Reading the interface of a minibinder against a bacterial AAA family ATPase

The target is a bacterial ATPase of the AAA family, and the sequence used here may be just one domain of it.

Target sequence: MKQGRMIIITGSPGTGKSTTASIVAKESTLSKSVHLHTDDFYHYICKGAIPPFLPESQEQNLIVIEAFLEAAKRFARGGFDVVIDGIVGPWFLGPWLQAVQDNYEVHYIILRATKEETMKRAINRSKFDEETNTELVEKMWEQFNNLEHYESNVIDTTDLSIEQSVARIKAEIEEKSSLLIHLM

The binder is a 64-residue miniprotein with three helices.

Starting sequence: MKELEKLYKELKKIKDKGVNDMTLEEAKQAIKDVFDKIWHKFEREDWENFDAIGLFFYETWLKR

The two are predicted to dock like this:
């Protein structure tokens, strides 16, 4: 059975990540596809959650990402395009690089808009407190600013429609321009 | 992100009490106590954007 692909679509809130990922999955060139959200695996925790930024959560966080990766890999082995929607920064690529070494095809695509456009989109979506939402989104945007050698994996979506962003992502996949490569 | 915004507001209240009056371990415990009360109501988006809370926490207590 021909193995499917793992396609990471990431970026800060306000970049169109989930909408774009949904369309990319539905329009896959393979006969089968799934759209997976990385943080569903945190959302499934019913008891015993630990704040993920505290040192005591390290084992929890590893278990969560490893469980997610087993699911993603199982779909890929089944011939599915696996569109992976979530916050996947360069600081946490180790498990994904291991998947590359295990012979999975992994595309790493980062969506970015300007800070101004990102904040504007976040304000338009806020239901409660614009100042609090804006502060949180700004912090997330800063995490994806200046990614060094992963800058070549960035698609600037500031002036792109959703349809244009999807077209750019599809081109990256077909041209293999954003493949994650294990340099061991 | 309604539940994440609630967590952030509670963390700001803790900061306003005086970050210099708390040890790092006391701040961690205070945050765990707030988290324990509200995390059951988190949606996927609250989890996805949780890193922003971590950055706020570390800027407040670990950079001083």
């Amino acid at each position: 059975m021909k193995q499917g692909r793992m396609i990471i679509i990431t970026g800060s809130p306000g970049t169109g990540k989930s909408t774009t990922a949904s369309i990319v999955a539905k329009e896959s060139t393979l006969s089968k596809s799934v759209h997976l959200h990385t943080d569903d695996f945190y959302h499934y925790i019913c008891k015993g959650a630990i704040p993920p930024f505290l040192p005591e959560s390290q084992e929890q966080n590893l278990i969560v990402i490893e469980a997610f990766l087993e699911a993603a890999k199982r779909f890929a082995r089944g011939g599915f395009d696996v569109v992976i929607d979530g916050i996947v920064g360069p600081w946490f690529l180790g498990p994904w690089l291991q998947a590359v070494q295990d012979n999975y095809e992994v595309h790493y695509i980062i969506l970015r808009a300007t800070k101004e456009e990102t904040m504007k989109r976040a304000i338009n979506r806020s239901k409660f407190d614009e100042e609090t939402n804006t502060e949180l989104v700004e912090k997330m945007w800063e995490q994806f600013n200046n990614l060094e050698h992963y800058e070549s994996n960035v698609i600037d979506t500031t002036d792109l429609s959703i349809e244009q962003s999807v077209a750019r992502i599809k081109a990256e996949i077909e041209e293999k321009s954003s493949l994650l490569i294990h340099l061991m | 992100m309604k539940e994440l915004e609630k967590l952030y507001k509670e963390l700001k209240k803790i900061k306003d009490k005086g970050v210099n009056d708390m040890t790092l371990e006391e701040a961690k415990q205070a945050i765990k106590d707030v988290f324990d009360k509200i995390w059951h109501k988190f949606e996927r988006e609250d989890w996805e954007n949780f890193d922003a809370i971590g950055l706020f926490f570390y800027e407040t207590w670990l950079k001083r």

The site includes a largely nonpolar target loop from A49 to L54, a helical face bearing T132, E135, L136, K139 and M140, and a polar patch around K17, D39, D40 and H43. All structures and binding outcomes here are computed predictions, untested by experiment.

Each step alters the template, meaning the best design so far, which is initially the starting sequence. Changes always name binder residues.

Problem: What is the expected binding outcome of Y8L relative to the template?

Solution: Binding is predicted to be impaired. In helix 1, Y8 lies against target T132, E135 and L136 and hydrogen-bonds to E135. Leucine keeps only the L136 contact, suggesting that tyrosine's reach and hydroxyl are useful here.

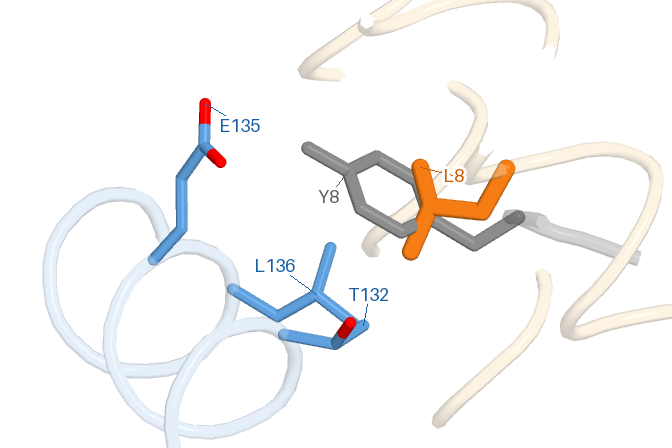
Y8L beside target T132, E135 and L136, with the old side chain gray, the new one orange and target residues blue. Throughout, dashed lines are the polar contacts of just the one model drawn; only those that persist from model to model count as bonds in the text.

Problem: Is binding lower or higher after K28Y+G54S+E59Q?

Solution: Lower, by prediction. In helix 2, Y28 keeps target L54 and adds a hydrogen bond to E56. In helix 3, S54 settles against target F53, but Q59 gives up the salt bridge to target K139. That loss may outweigh the gains, though the changes are not separated.

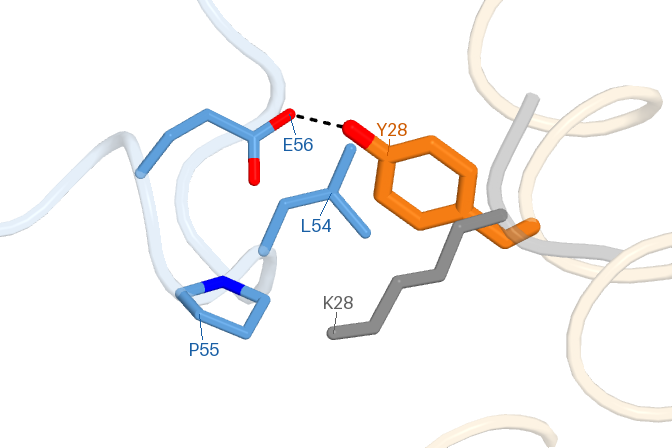
K28Y with target L54, P55 and E56.

Problem: Is N49D worth synthesizing if the goal is tighter binding?

Solution: Yes, predicted binding is far better. N49 in helix 3 only grazes target P13 and M140, whereas aspartate forms a salt bridge with target K127 and rests against F128. Adding a complementary charge with almost no change in size probably explains the gain. N49D enters the template.

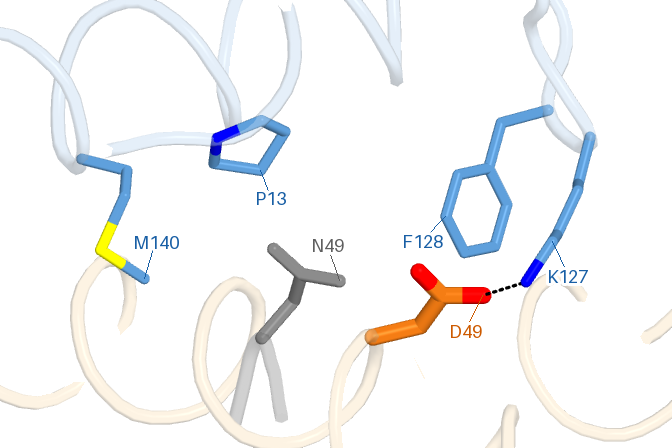
N49D with target P13, K127, F128 and M140.

Problem: If we introduce D36L+G54N+Y58K, should we expect improvement?

Solution: No, expect a steep decline. L36 in helix 2 meets target A49, while N54 and K58 in helix 3 meet target F53, all where contact was marginal. Closer contact need not help, and polar groups may be poor partners for that aromatic ring, but no single change can be blamed.

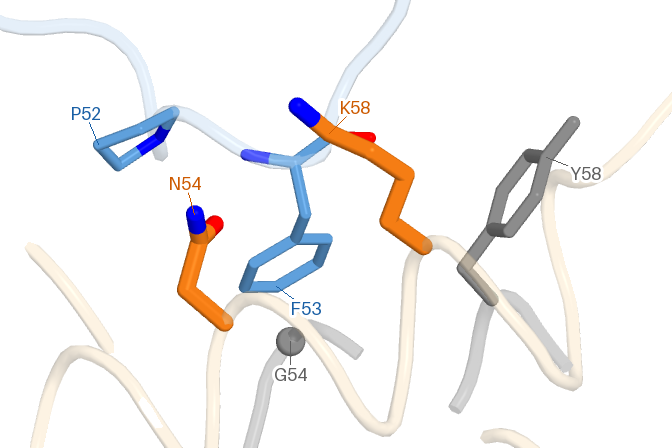
G54N+Y58K with target P52 and F53.

Problem: What does D36K do to complex formation?

Solution: Complex formation is predicted to be strongly disfavoured. D36 only brushes target A49, yet with lysine the binder has no reliable modelled placement. So slight a contact does not explain the result.

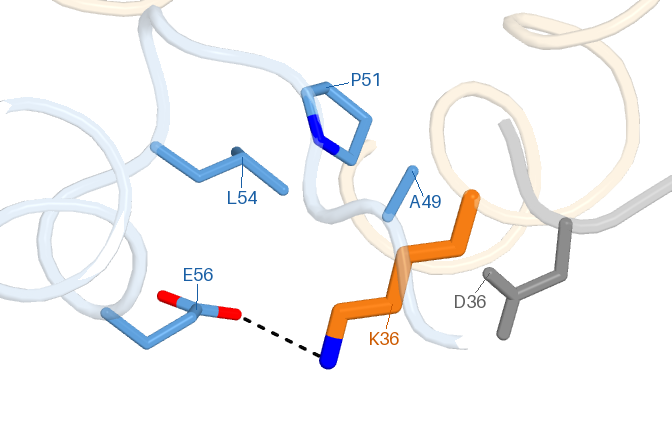
D36K with target A49, P51, L54 and E56.

Problem: If we swap in A52F, does the binder hold on any differently?

Solution: Yes, its predicted hold weakens. A52 in helix 3 lightly touches target L136 and M140, and phenylalanine presses against both. The space may suit a small side chain better than a bulky ring.

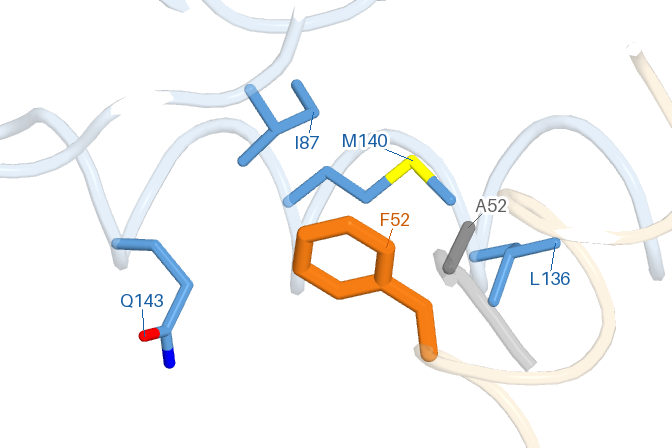
A52F with target I87, L136, M140 and Q143.

Problem: How should F35A+F42Y+D51N bind relative to the template?

Solution: Binding is predicted to be greatly impaired. In the template, F35 in helix 2 covers target A49, I50 and P51, loop residue F42 makes a backbone hydrogen bond to target H43, and D51 in helix 3 sits near the like-charged target D39. The variant has no dependable pose. Losing the F35 ring could matter, but its effect is not isolated.

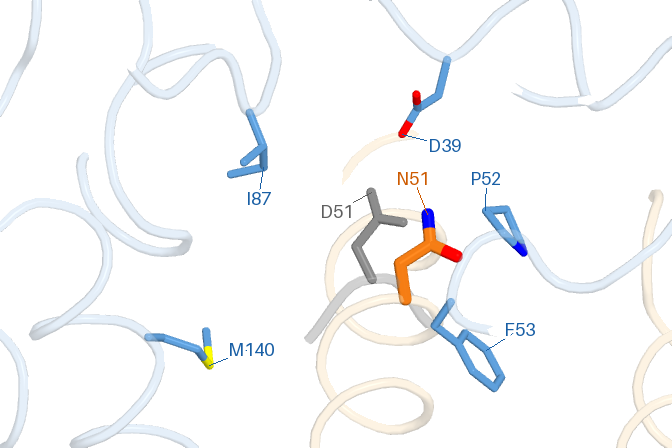
D51N with target D39, P52, F53, I87 and M140.

Problem: Does M1Y+W39E+E48N leave binding lower or higher?

Solution: Much lower in the prediction, with no trustworthy placement. The template's terminal M1 hardly reaches the target, but W39 in helix 2 lies across target I45, C46, K47 and A49, and E48 in helix 3 pairs with target K17. Removing an aromatic surface and a charge pair together is a plausible cause.

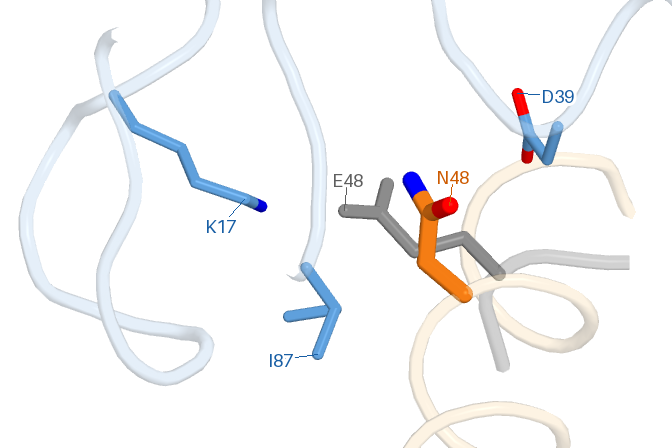
E48N with target K17, D39 and I87.

Problem: For tighter binding, is E5K+F42Y+E43D worth making?

Solution: No, it is expected to bind far worse. In helix 1, K5 keeps target F128 but loses the hydrogen bond to the backbone of target D129. In the binder's loop, Y42 hydrogen-bonds to target D40 in place of the backbone bond to H43, and D43 pairs with target K127. The new polar contacts apparently fail to compensate.

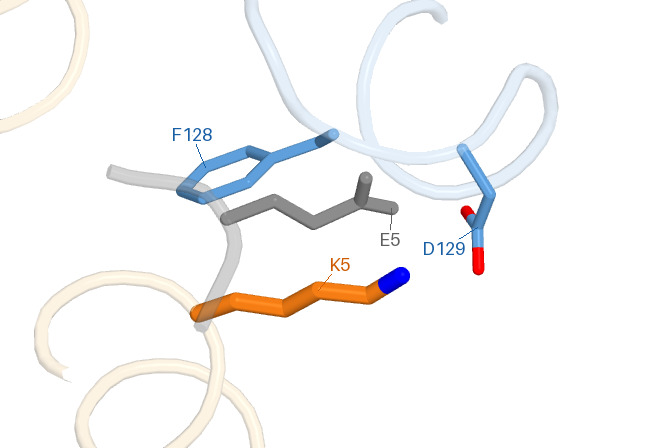
E5K with target F128 and D129, the old binder laid onto the new pose.

Problem: Should we expect W39Y+E48D+W61F to improve the binder?

Solution: Yes, improvement is expected. Y39 trades tryptophan's broad contact for a hydrogen bond to the backbone of target I45, while still touching A49. The shorter D48 retains the salt bridge to target K17 and meets I87. Position 61 in helix 3 has no lasting target contact either way. Credit belongs to the set, and all three changes join the template.

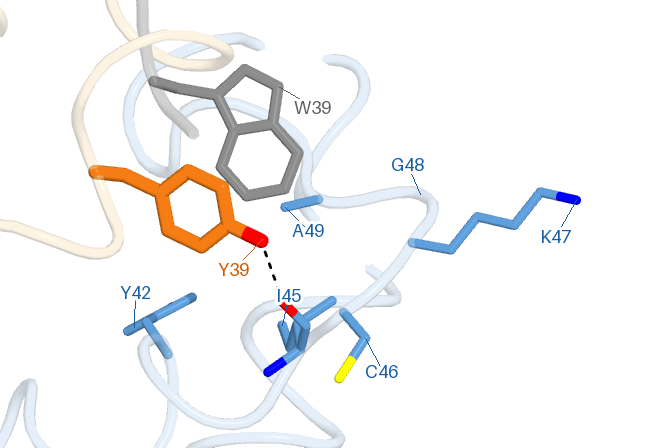
W39Y with target Y42 and I45 through A49.

Problem: How does D51L affect complex formation?

Solution: It is predicted to leave it essentially unaffected. Leucine removes a negative charge near target D39 and touches I87, but binder R44 loses its hydrogen bond to target H35. Gains and losses may cancel, and the template keeps D51.

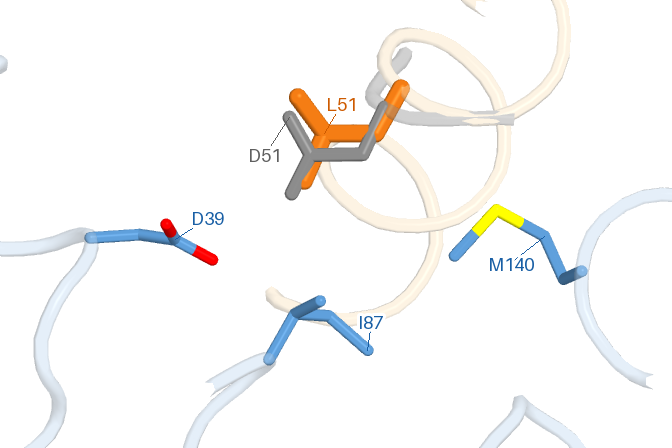
D51L with target D39, I87 and M140.

Problem: Does I38T alter the binder's hold on the target?

Solution: Yes, the modelled hold is much weaker. Neither residue at this helix 2 position makes steady target contact, yet binder Y39, F42 and R44 lose their hydrogen bonds to target I45, H43 and H35, respectively. Isoleucine may support the binder's own fold in a way that the smaller, polar threonine cannot.

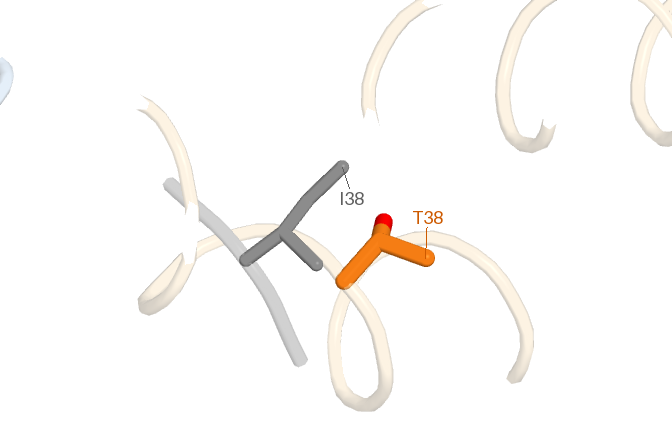
I38T, with no target residue close enough to draw.

Problem: What binding outcome should D36K+E43G+D51L give against the template?

Solution: A large impairment is predicted. K36 and G43 only skim target P51 and H43, while L51 lies against target P52 and F53. Since D51L alone is neutral and D36K alone harms an earlier template, suspicion falls on D36K, although a flexible glycine in the loop may contribute.

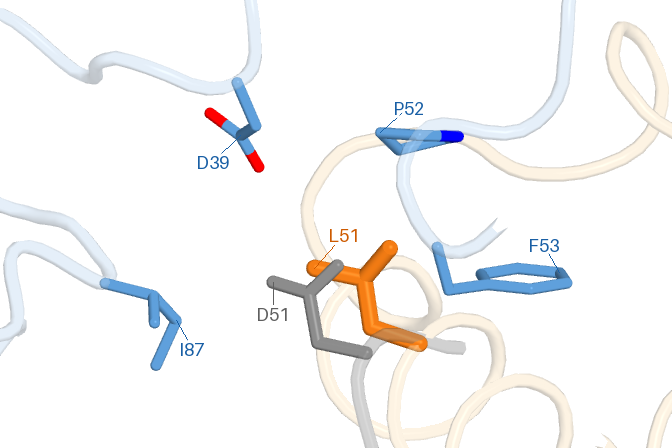
D51L with target D39, P52, F53 and I87.

Problem: Is binding lower or higher after F42Y alone?

Solution: It is predicted to be far lower. F42 bonds to target H43 through backbone, which tyrosine could also do, yet the variant finds no convincing pose. The added hydroxyl may be poorly accommodated around this loop, consistent with both earlier combinations containing F42Y.

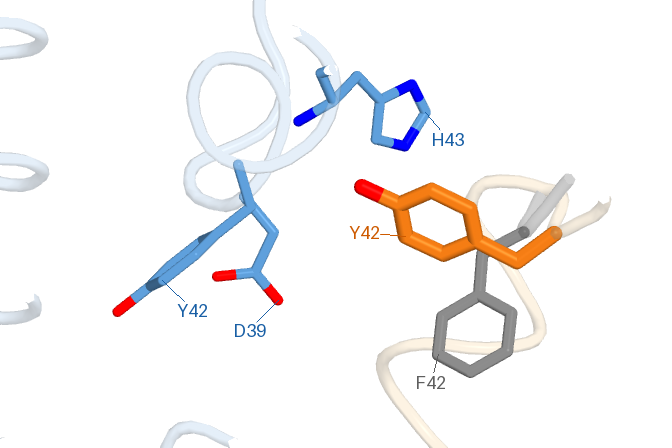
F42Y with target D39, Y42 and H43.

Problem: Does E5W+D48N+F50I merit synthesis for tighter binding?

Solution: No, computed binding is far worse. W5 hydrogen-bonds to the target backbone at K127 instead of D129. N48 exchanges the salt bridge to target K17 for a hydrogen bond to H37, and I50 in helix 3 touches target P52 and F53 instead of P51 and F53. Binder Y8 also leaves target E135 and L136, suggesting that helix 1 shifts. The individual effects remain unresolved.

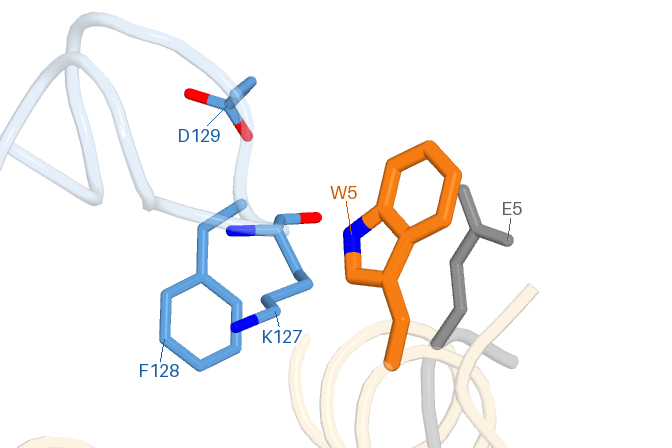
E5W with target K127, F128 and D129, the old binder laid onto the new pose.

Problem: If we introduce A30L, should the binder improve?

Solution: No, expect no meaningful change. Neither side chain at this helix 2 position engages the target, and the template keeps alanine. Binder D46 and D49 lose their salt bridges to target K127 without evident cost, so that pairing may not be the whole benefit of N49D.

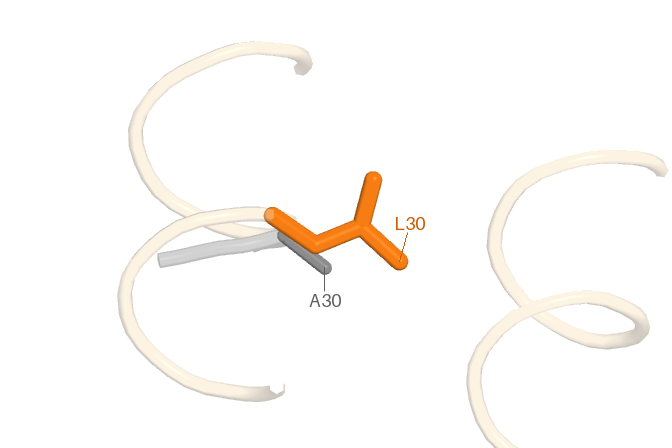
A30L, with no target residue close enough to draw.

Problem: What is the predicted effect of E59N on complex formation?

Solution: Complex formation is predicted to be disfavoured. The shorter, neutral asparagine loses the salt bridge to target K139 and finds no steady replacement. Together with the earlier combination containing E59Q, this suggests that the negative charge matters.

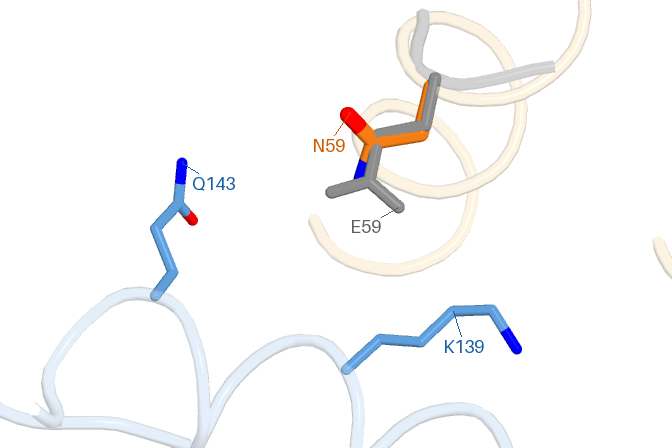
E59N with target K139 and Q143.

Problem: With M1R swapped in, does the binder hold on any differently?

Solution: Yes, it is predicted to hold far less well. Methionine scarcely meets target K127 and F128, whereas arginine lies against K127. Repulsion between the two positive charges is a likely reason.

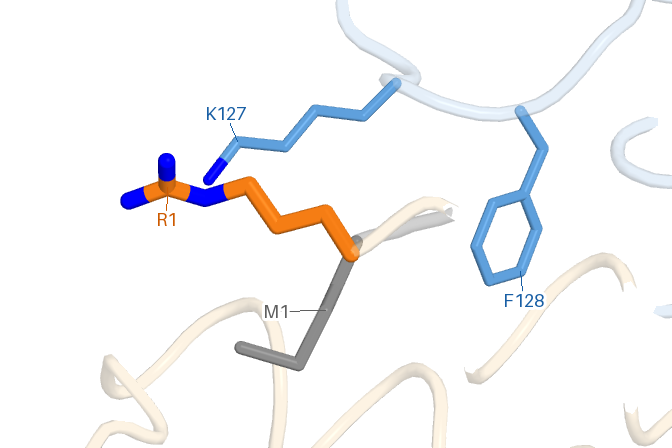
M1R with target K127 and F128.

The best design overall is the template carrying W39Y+E48D+N49D+W61F. It is predicted to bind far better than the start, with a confidently modelled interface.

Final sequence: MKELEKLYKELKKIKDKGVNDMTLEEAKQAIKDVFDKIYHKFEREDWDDFDAIGLFFYETFLKR

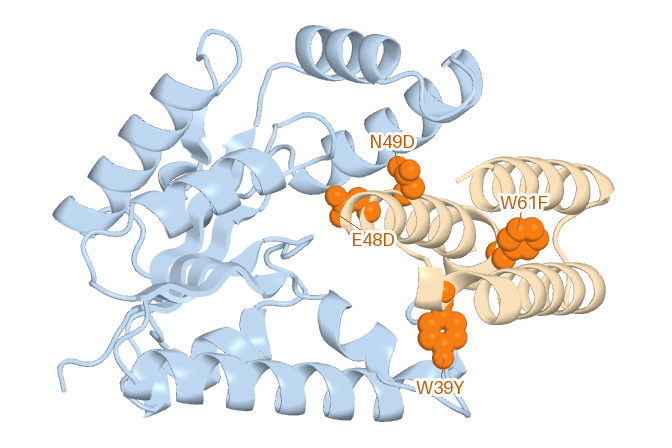
The final complex, with the target pale blue, the binder pale orange and side chains that differ from the start as orange spheres.

Against this target, the predictions favor acidic side chains along binder helix 3: D48 facing target K17, D49 facing target R125 and K127, and E59 facing target K139. Aspartate at 49 is the only gain traced to a single change. They also favor tyrosine at binder position 8, against target T132, E135 and L136. Binder I31, F35, W47, F50 and F57 supply nonpolar cover for the target loop from A49 to L54, though none is tested alone, and binder Y39 bonds to the target backbone nearby.

The predictions further favor keeping binder A52 small and retaining D36, I38 and F42, whose importance exceeds what their side-chain contacts with the target suggest. They argue against arginine at 1, lysine at 36, threonine at 38, tyrosine at 42 and a neutral amide at 59 or, less certainly, at 48. Extra nonpolar bulk at 30 or 51 brings no predicted benefit.